# A minibinder on a rhodanese-related sulfurtransferase, edit by edit

The starting design was a helical, 72-residue minibinder set against the β-strands and adjoining loops of a rhodanese-related sulfurtransferase from Hymenobacter. All structures and binding outcomes here were predicted by computer, and none was measured in an assay.

Target sequence: MEILAWLQAWYVARCDGEWEFREGIKLLSVSNPGWSVEINVSDTPLEDARIPLTQFHQSATDWYGYFLEDALFVGSGDPAKLEIILQVFRSLIEDSLPVASSATGS

Starting binder: SRRLLARFIEQLKEMDDEDFREAAELLSEALENGGDEEEFDEIAKEYVEKNPALLVVQTAVQTLYRTEFLNQ

Computed backbone of the complex, before any changes:
């Protein structure tokens, strides 16, 4: 599934009349230039997870970073890094699912 | 009430990149002196202009400040 379609499906699954009023997903282009991503992961398996600031920096035009704290996934990257940031988020969500990835056959 | 922002700032002090560490010292001082959102944003903005990779810091400051100080 392409990342945009995946993100839309994830967002639809989160909407319950309350979650989306807490600014569920924010995607902004910024003047540096670059992308700013904020995703509310409350009411998900990631709610209590923490990921320290993780940064990839090759040059002034080739960089991105992200962290997870207080039920908020935050990512930033250069203009070409939006998809990579969203793929990181998808991987975190998919790796957190209890049915397939946690051997929960019990 | 300032636990999340303070914790984030402490992480920056451990980064290999000097710009992250320098920004952390200024942000830490602003936090201790009761700085407002504009002061945090101006500090982060200055460092983003030097090093765009600090954009995540600017986003974090704005987001965690609102969570801890504006109660929404």
């Amino acid at each position: 599934m392409e990342i945009l379609a995946w993100l839309q499906a994830w967002y639809v699954a989160r909407c319950d009349g309350e979650w989306e009023f807490r600014e569920g997903i924010k995607l902004l282009s910024v003047s540096n230039p670059g992308w700013s991503v904020e995703i509310n992961v409350s009411d998900t398996p990631l709610e209590d997870a923490r990921i320290p600031l993780t940064q990839f920096h090759q040059s002034a035009t080739d960089w991105y970073g992200y962290f997870l704290e207080d039920a908020l996934f935050v990512g930033s990257g250069d203009p070409a890094k939006l998809e990579i940031i969203l793929q990181v988020f998808r991987s975190l969500i998919e790796d957190s699912l209890p049915v397939a990835s946690s051997a929960t056959g019990s | 009430s300032r636990r999340l922002l303070a914790r984030f700032i402490e992480q920056l002090k451990e980064m290999d990149d000097e710009d992250f560490r320098e920004a952390a010292e200024l942000l830490s001082e602003a936090l201790e002196n009761g700085g407002d959102e504009e002061e945090f944003d101006e500090i982060a903005k200055e460092y983003v202009e030097k090093n765009p990779a600090l954009l995540v810091v600017q986003t974090a400051v704005q987001t965690l400040y609102r969570t801890e100080f504006l109660n929404q």

The binder's helix 4 lay across the strands, touching the target's W63, F67, V74 and S76. Helix 1 ran past the target's R50, E69 and D70, while binder residues M15 and F20 covered the target's L53 and Q55. Each variant was compared with the template, the best design up to that point.

## V56Q/A60Y

This pair was computed to be unfavorable. Both helix 4 residues had touched the target's F67, and the variant could not be placed reliably. A polar amide or a bulky ring may have suited that hydrophobic spot poorly.

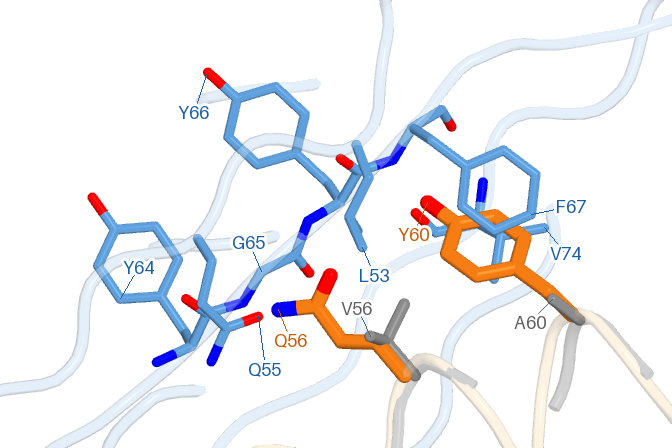
V56Q/A60Y laid onto the template's pose near the target's L53, F67 and V74, with old side chains gray, new ones orange and target residues blue. Each close-up shows one of several predicted models, with close polar atoms joined by dashes; the text counts only contacts that most of the models share.

## L4M/V48A

The modelled interaction got weaker with L4M/V48A. Leucine had rested against the target's E69 and D70, and valine against its N32. With no dependable pose, neither edit could be singled out.

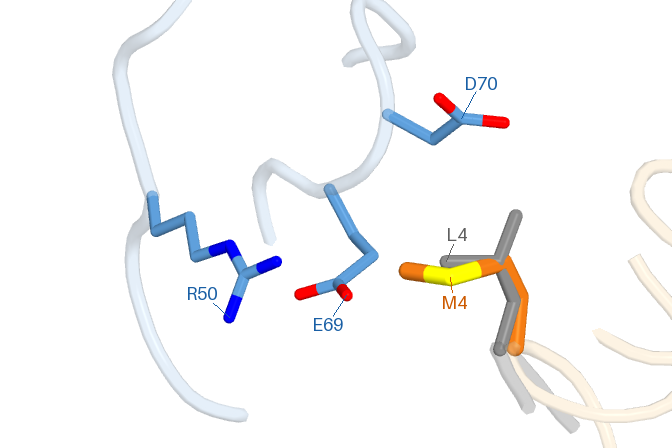
L4M beside the target's R50, E69 and D70.

## P52N/A60Y

These edits were predicted to be harmful. Proline had met the target's W63 and alanine its F67, but their replacements' contacts were uncertain. Both variants containing A60Y had now fared worse, though neither isolated it.

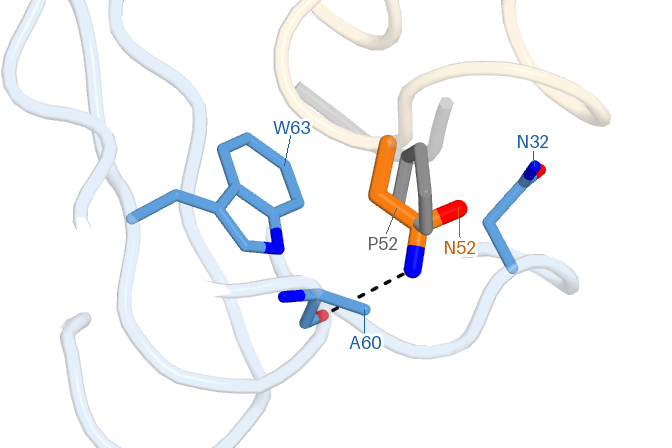
P52N near the target's N32, A60 and W63.

## F8M/M15Y

F8M/M15Y weakened the modelled interaction. The template set F8 against the target's F67, and M15 against its L53 and Q55. Losing an aromatic pairing or crowding the loop could explain why no clear binding mode emerged.

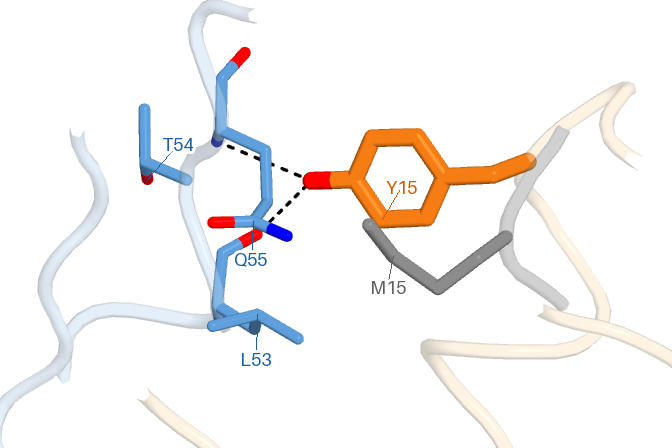
M15Y alongside the target's L53, T54 and Q55.

## Q11A

Alone, Q11A was computed to be unfavorable, and it left the pose in doubt. Glutamine had touched the target's P52 and hydrogen-bonded to its L53 backbone. Alanine's methyl group cannot make that bond, which probably helped position helix 1.

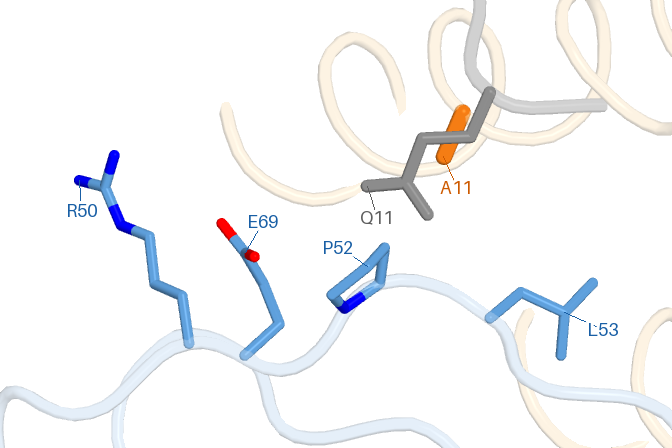
Q11A with the target's R50, P52 and L53.

## L4M/M15W

The prediction for L4M/M15W was unfavorable. No trustworthy arrangement replaced leucine's contacts with the target's E69 and D70, or methionine's with L53 and Q55. Tryptophan may have been too large, but L4M clouded that reading.

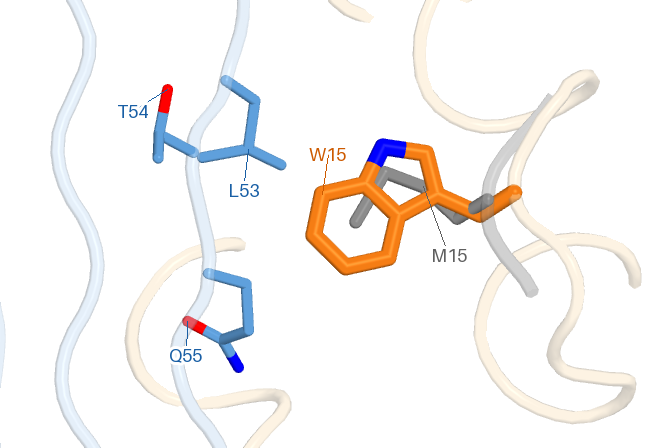
M15W next to the target's L53, T54 and Q55.

## P52R

P52R was predicted to be harmful. Proline, at the start of helix 4, had lain against the target's W63. The variant's placement was uncertain, but a long, flexible cation plausibly substituted poorly for a compact, rigid ring.

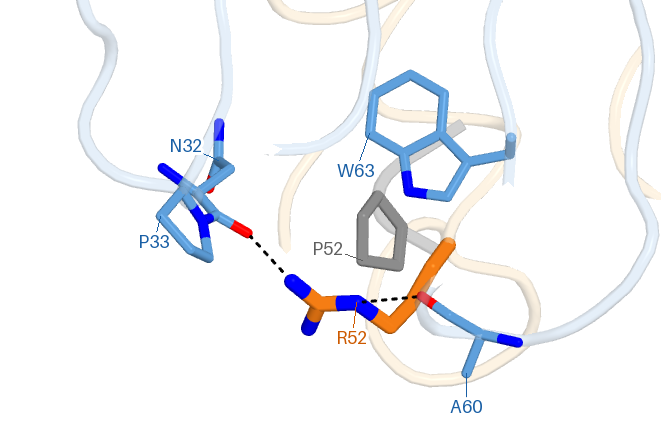
P52R near the target's N32, P33 and W63.

## L55M/T63I

With L55M/T63I, the modelled interaction weakened. Leucine had touched the target's V30, W63 and S76, while threonine had hydrogen-bonded to its E38 and touched L72. The unresolved pose did not reveal which change mattered.

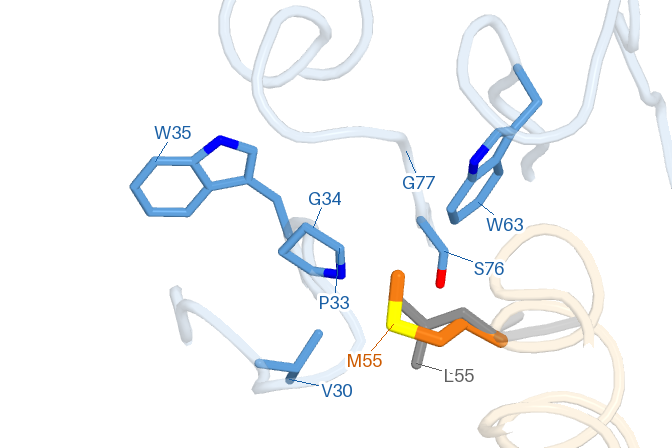
L55M among the target's V30, W63 and S76.

## R7E

This charge reversal was computed to be unfavorable and gave no convincing pose. Arginine had formed a salt bridge with the target's E69 despite lying near its positive R50. Glutamate would suit R50 but repel E69, suggesting that the bridge mattered more.

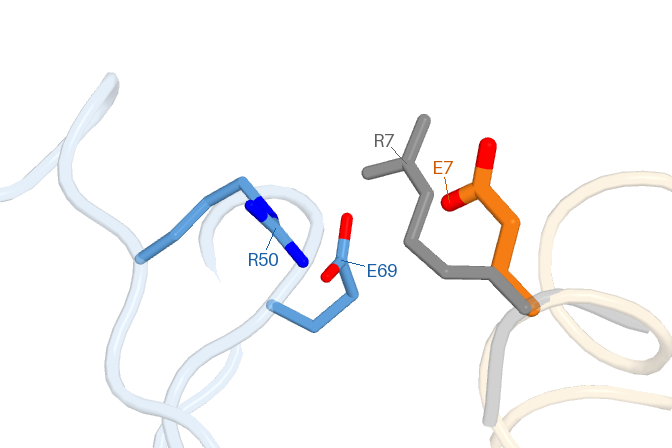
R7E laid onto the template's pose by the target's R50 and E69.

## T67R

The modelled interaction got much stronger with T67R. Threonine had only grazed the target's D70. Arginine formed a salt bridge with it, hydrogen-bonded to its backbone and lay against the target's L72, apparently securing this end of helix 4 through both reach and charge. This variant became the template.

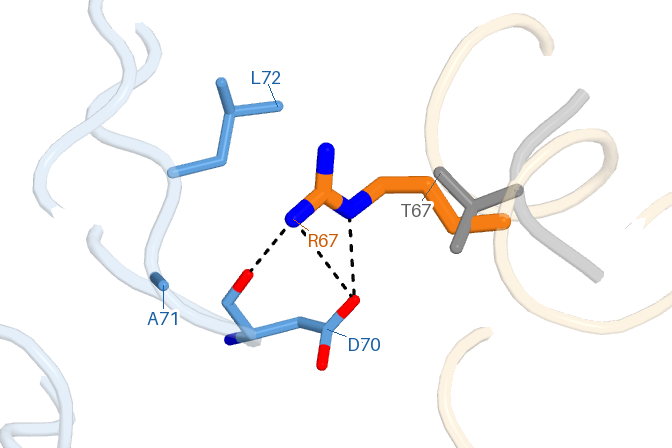
T67R with the target's D70, A71 and L72.

## R7Q/P52L

R7Q/P52L was predicted to be very harmful, and the binder found no settled position. The edits removed both the charge that paired with the target's E69 and the proline against its W63. Either loss could have contributed.

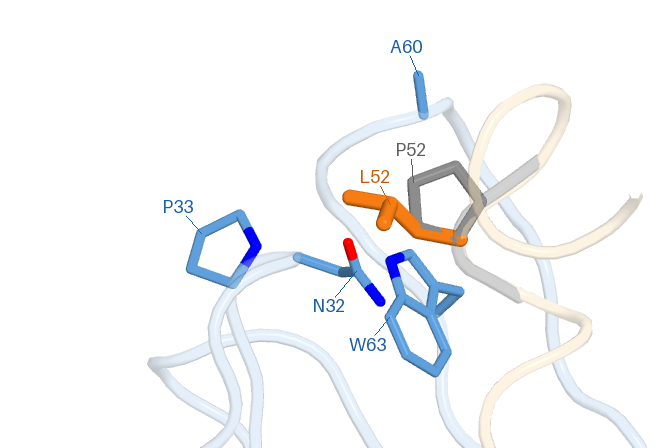
P52L laid onto the template's pose near the target's N32, A60 and W63.

## M15Q/T63I

Together, these edits were computed to be favorable. Glutamine kept methionine's contact with the target's L53 and added hydrogen bonds to the L53 backbone and Q55. Isoleucine gave up threonine's hydrogen bond to the target's E38 but still touched E38 and L72.

Elsewhere, the binder's D17 gained a hydrogen bond to the target's H57, its T59 lost the target's S36 and E38, and its L64 lost the target's F67. Since T63I had also appeared in a weaker variant, glutamine's new bonds were a tempting but unproven explanation. Both edits were carried forward.

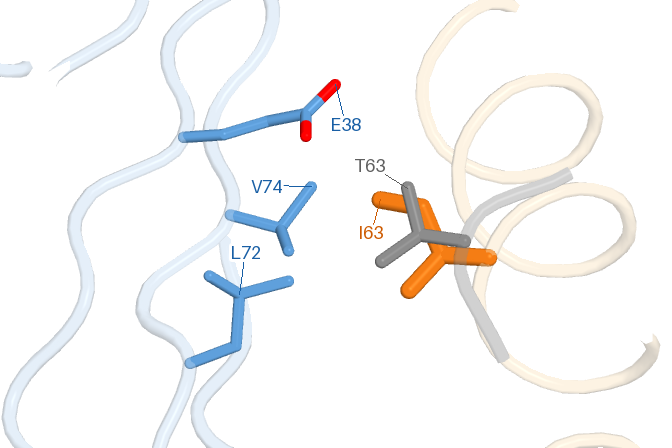
T63I beside the target's E38, L72 and V74.

## T59I

T59I was predicted to be helpful and joined the template. Threonine, no longer hydrogen-bonded to the target's S36, had been touching its V74, whereas isoleucine settled against S36. Replacing an unpartnered hydroxyl with hydrocarbon may have made burial easier.

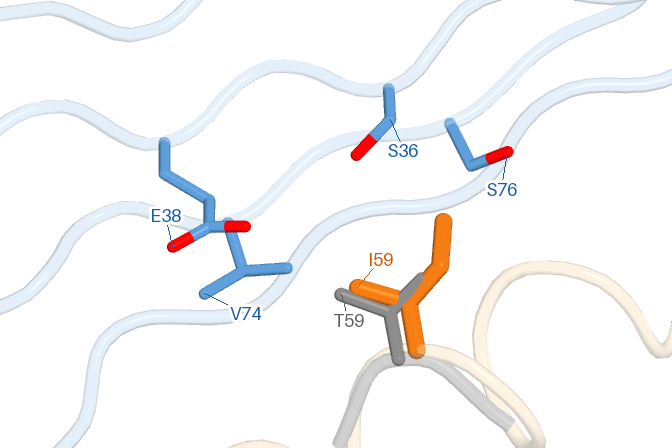
T59I over the target's S36, E38 and V74.

## L4F/F8A

The modelled interaction became far weaker with L4F/F8A, and no credible pose remained. Leucine had touched the target's E69 and D70, and F8 its L53 and F67. Alanine likely left a hydrophobic gap, although the added bulk at position 4 could also have hurt.

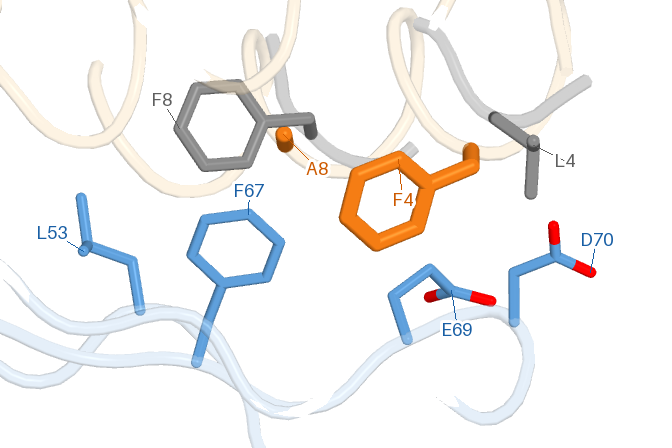
L4F/F8A laid onto the template's pose near the target's L53, F67, E69 and D70.

## V48T/P52I

This pair was computed to be strongly unfavorable, with no reliable placement. Valine had only brushed the target's N32, while proline had nestled against its A60 and W63. Every variant replacing that proline had fared worse, making P52I the likelier cause.

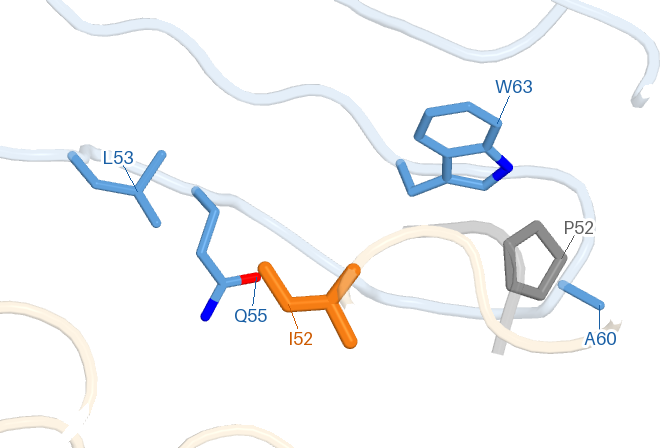
P52I laid onto the template's pose by the target's A60 and W63.

## L4P

L4P made the modelled interaction weaker. Proline kept leucine's contact with the target's E69 but lost D70, although the binder's L55 gained contact with the target's V30. Shorter reach or a disturbed start to helix 1 may have been responsible.

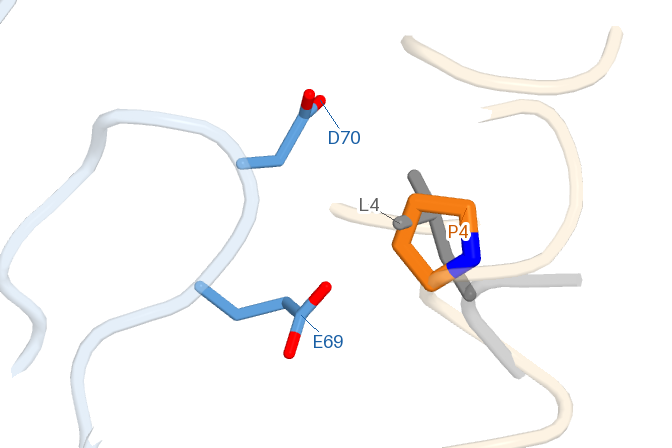
L4P beside the target's E69 and D70.

## L12V/V56I

L12V/V56I was predicted to be helpful. Position 12 hardly met the target's L53 before or after. Isoleucine 56 kept valine's contacts with the target's L53, F67 and S76 and added G65, V74 and G75, while the binder's Q15 packed against the target's Q55. Better filling over the glycines, which lack side chains, was the likeliest reason, though V56I was never tried alone. Both edits entered the template.

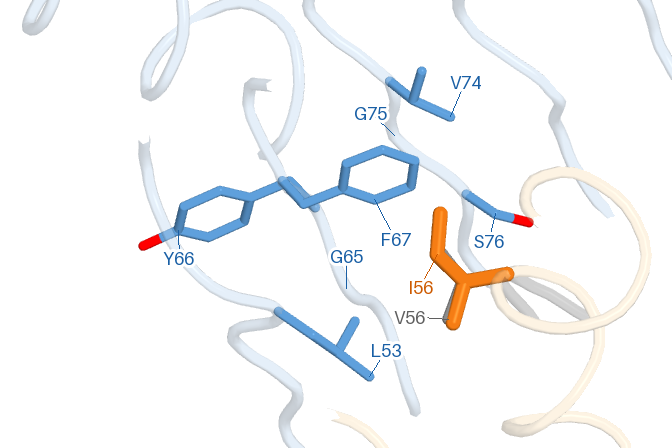
V56I among the target's L53, G65, F67, V74, G75 and S76.

## A53L/I59D

These edits were computed to be highly unfavorable. Leucine touched the target's H57 and W63 as alanine had, and aspartate hydrogen-bonded to the target's S36 where isoleucine had packed. However, the binder's D17 and N51 both lost hydrogen bonds to H57. Leucine may have crowded that histidine, or burying a carboxylate near the target's E38 may have been costly.

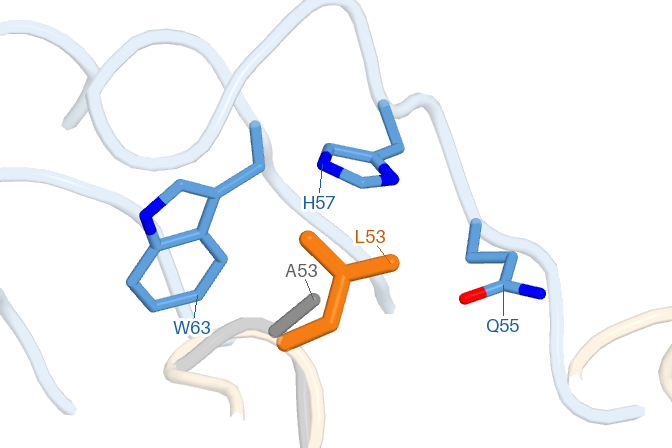
A53L near the target's Q55, H57 and W63.

## The final design

The best design carried L12V/M15Q/V56I/T59I/T63I/T67R, and its modelled interaction was far stronger than the starting design's, with a confidently predicted interface.

Final binder: SRRLLARFIEQVKEQDDEDFREAAELLSEALENGGDEEEFDEIAKEYVEKNPALLIVQIAVQILYRREFLNQ

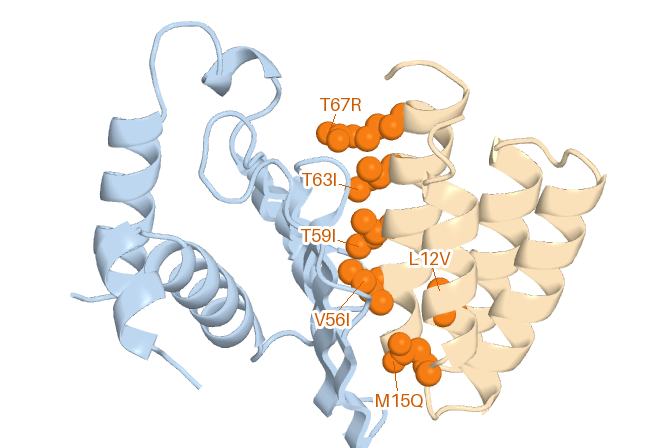
The final complex, with the target pale blue, the binder pale orange and side chains that differ from the start as orange spheres.

## What this target wants from a binder

The predictions favored a hydrophobic helix 4 face over the target's strands, with isoleucine at binder positions 56, 59 and 63, though only 59 was isolated. The best design also kept P52 and A53 against the target's W63, and F8 and A60 against its F67.

Around that core, the models favored specific polar partners. Arginine at binder position 67, facing the target's D70, gave the largest predicted gain. The binder's R7 paired with the target's E69, and its Q11 and Q15 hydrogen-bonded to the target's L53 backbone.

Single edits argued against reversing the charge at 7, trimming 11 to alanine, or putting proline at 4 or arginine at 52. Paired edits suggested, less firmly, avoiding other replacements at 52, smaller residues at 8, aromatic rings at 15 or 60, leucine at 53, glutamine at 56 and aspartate at 59.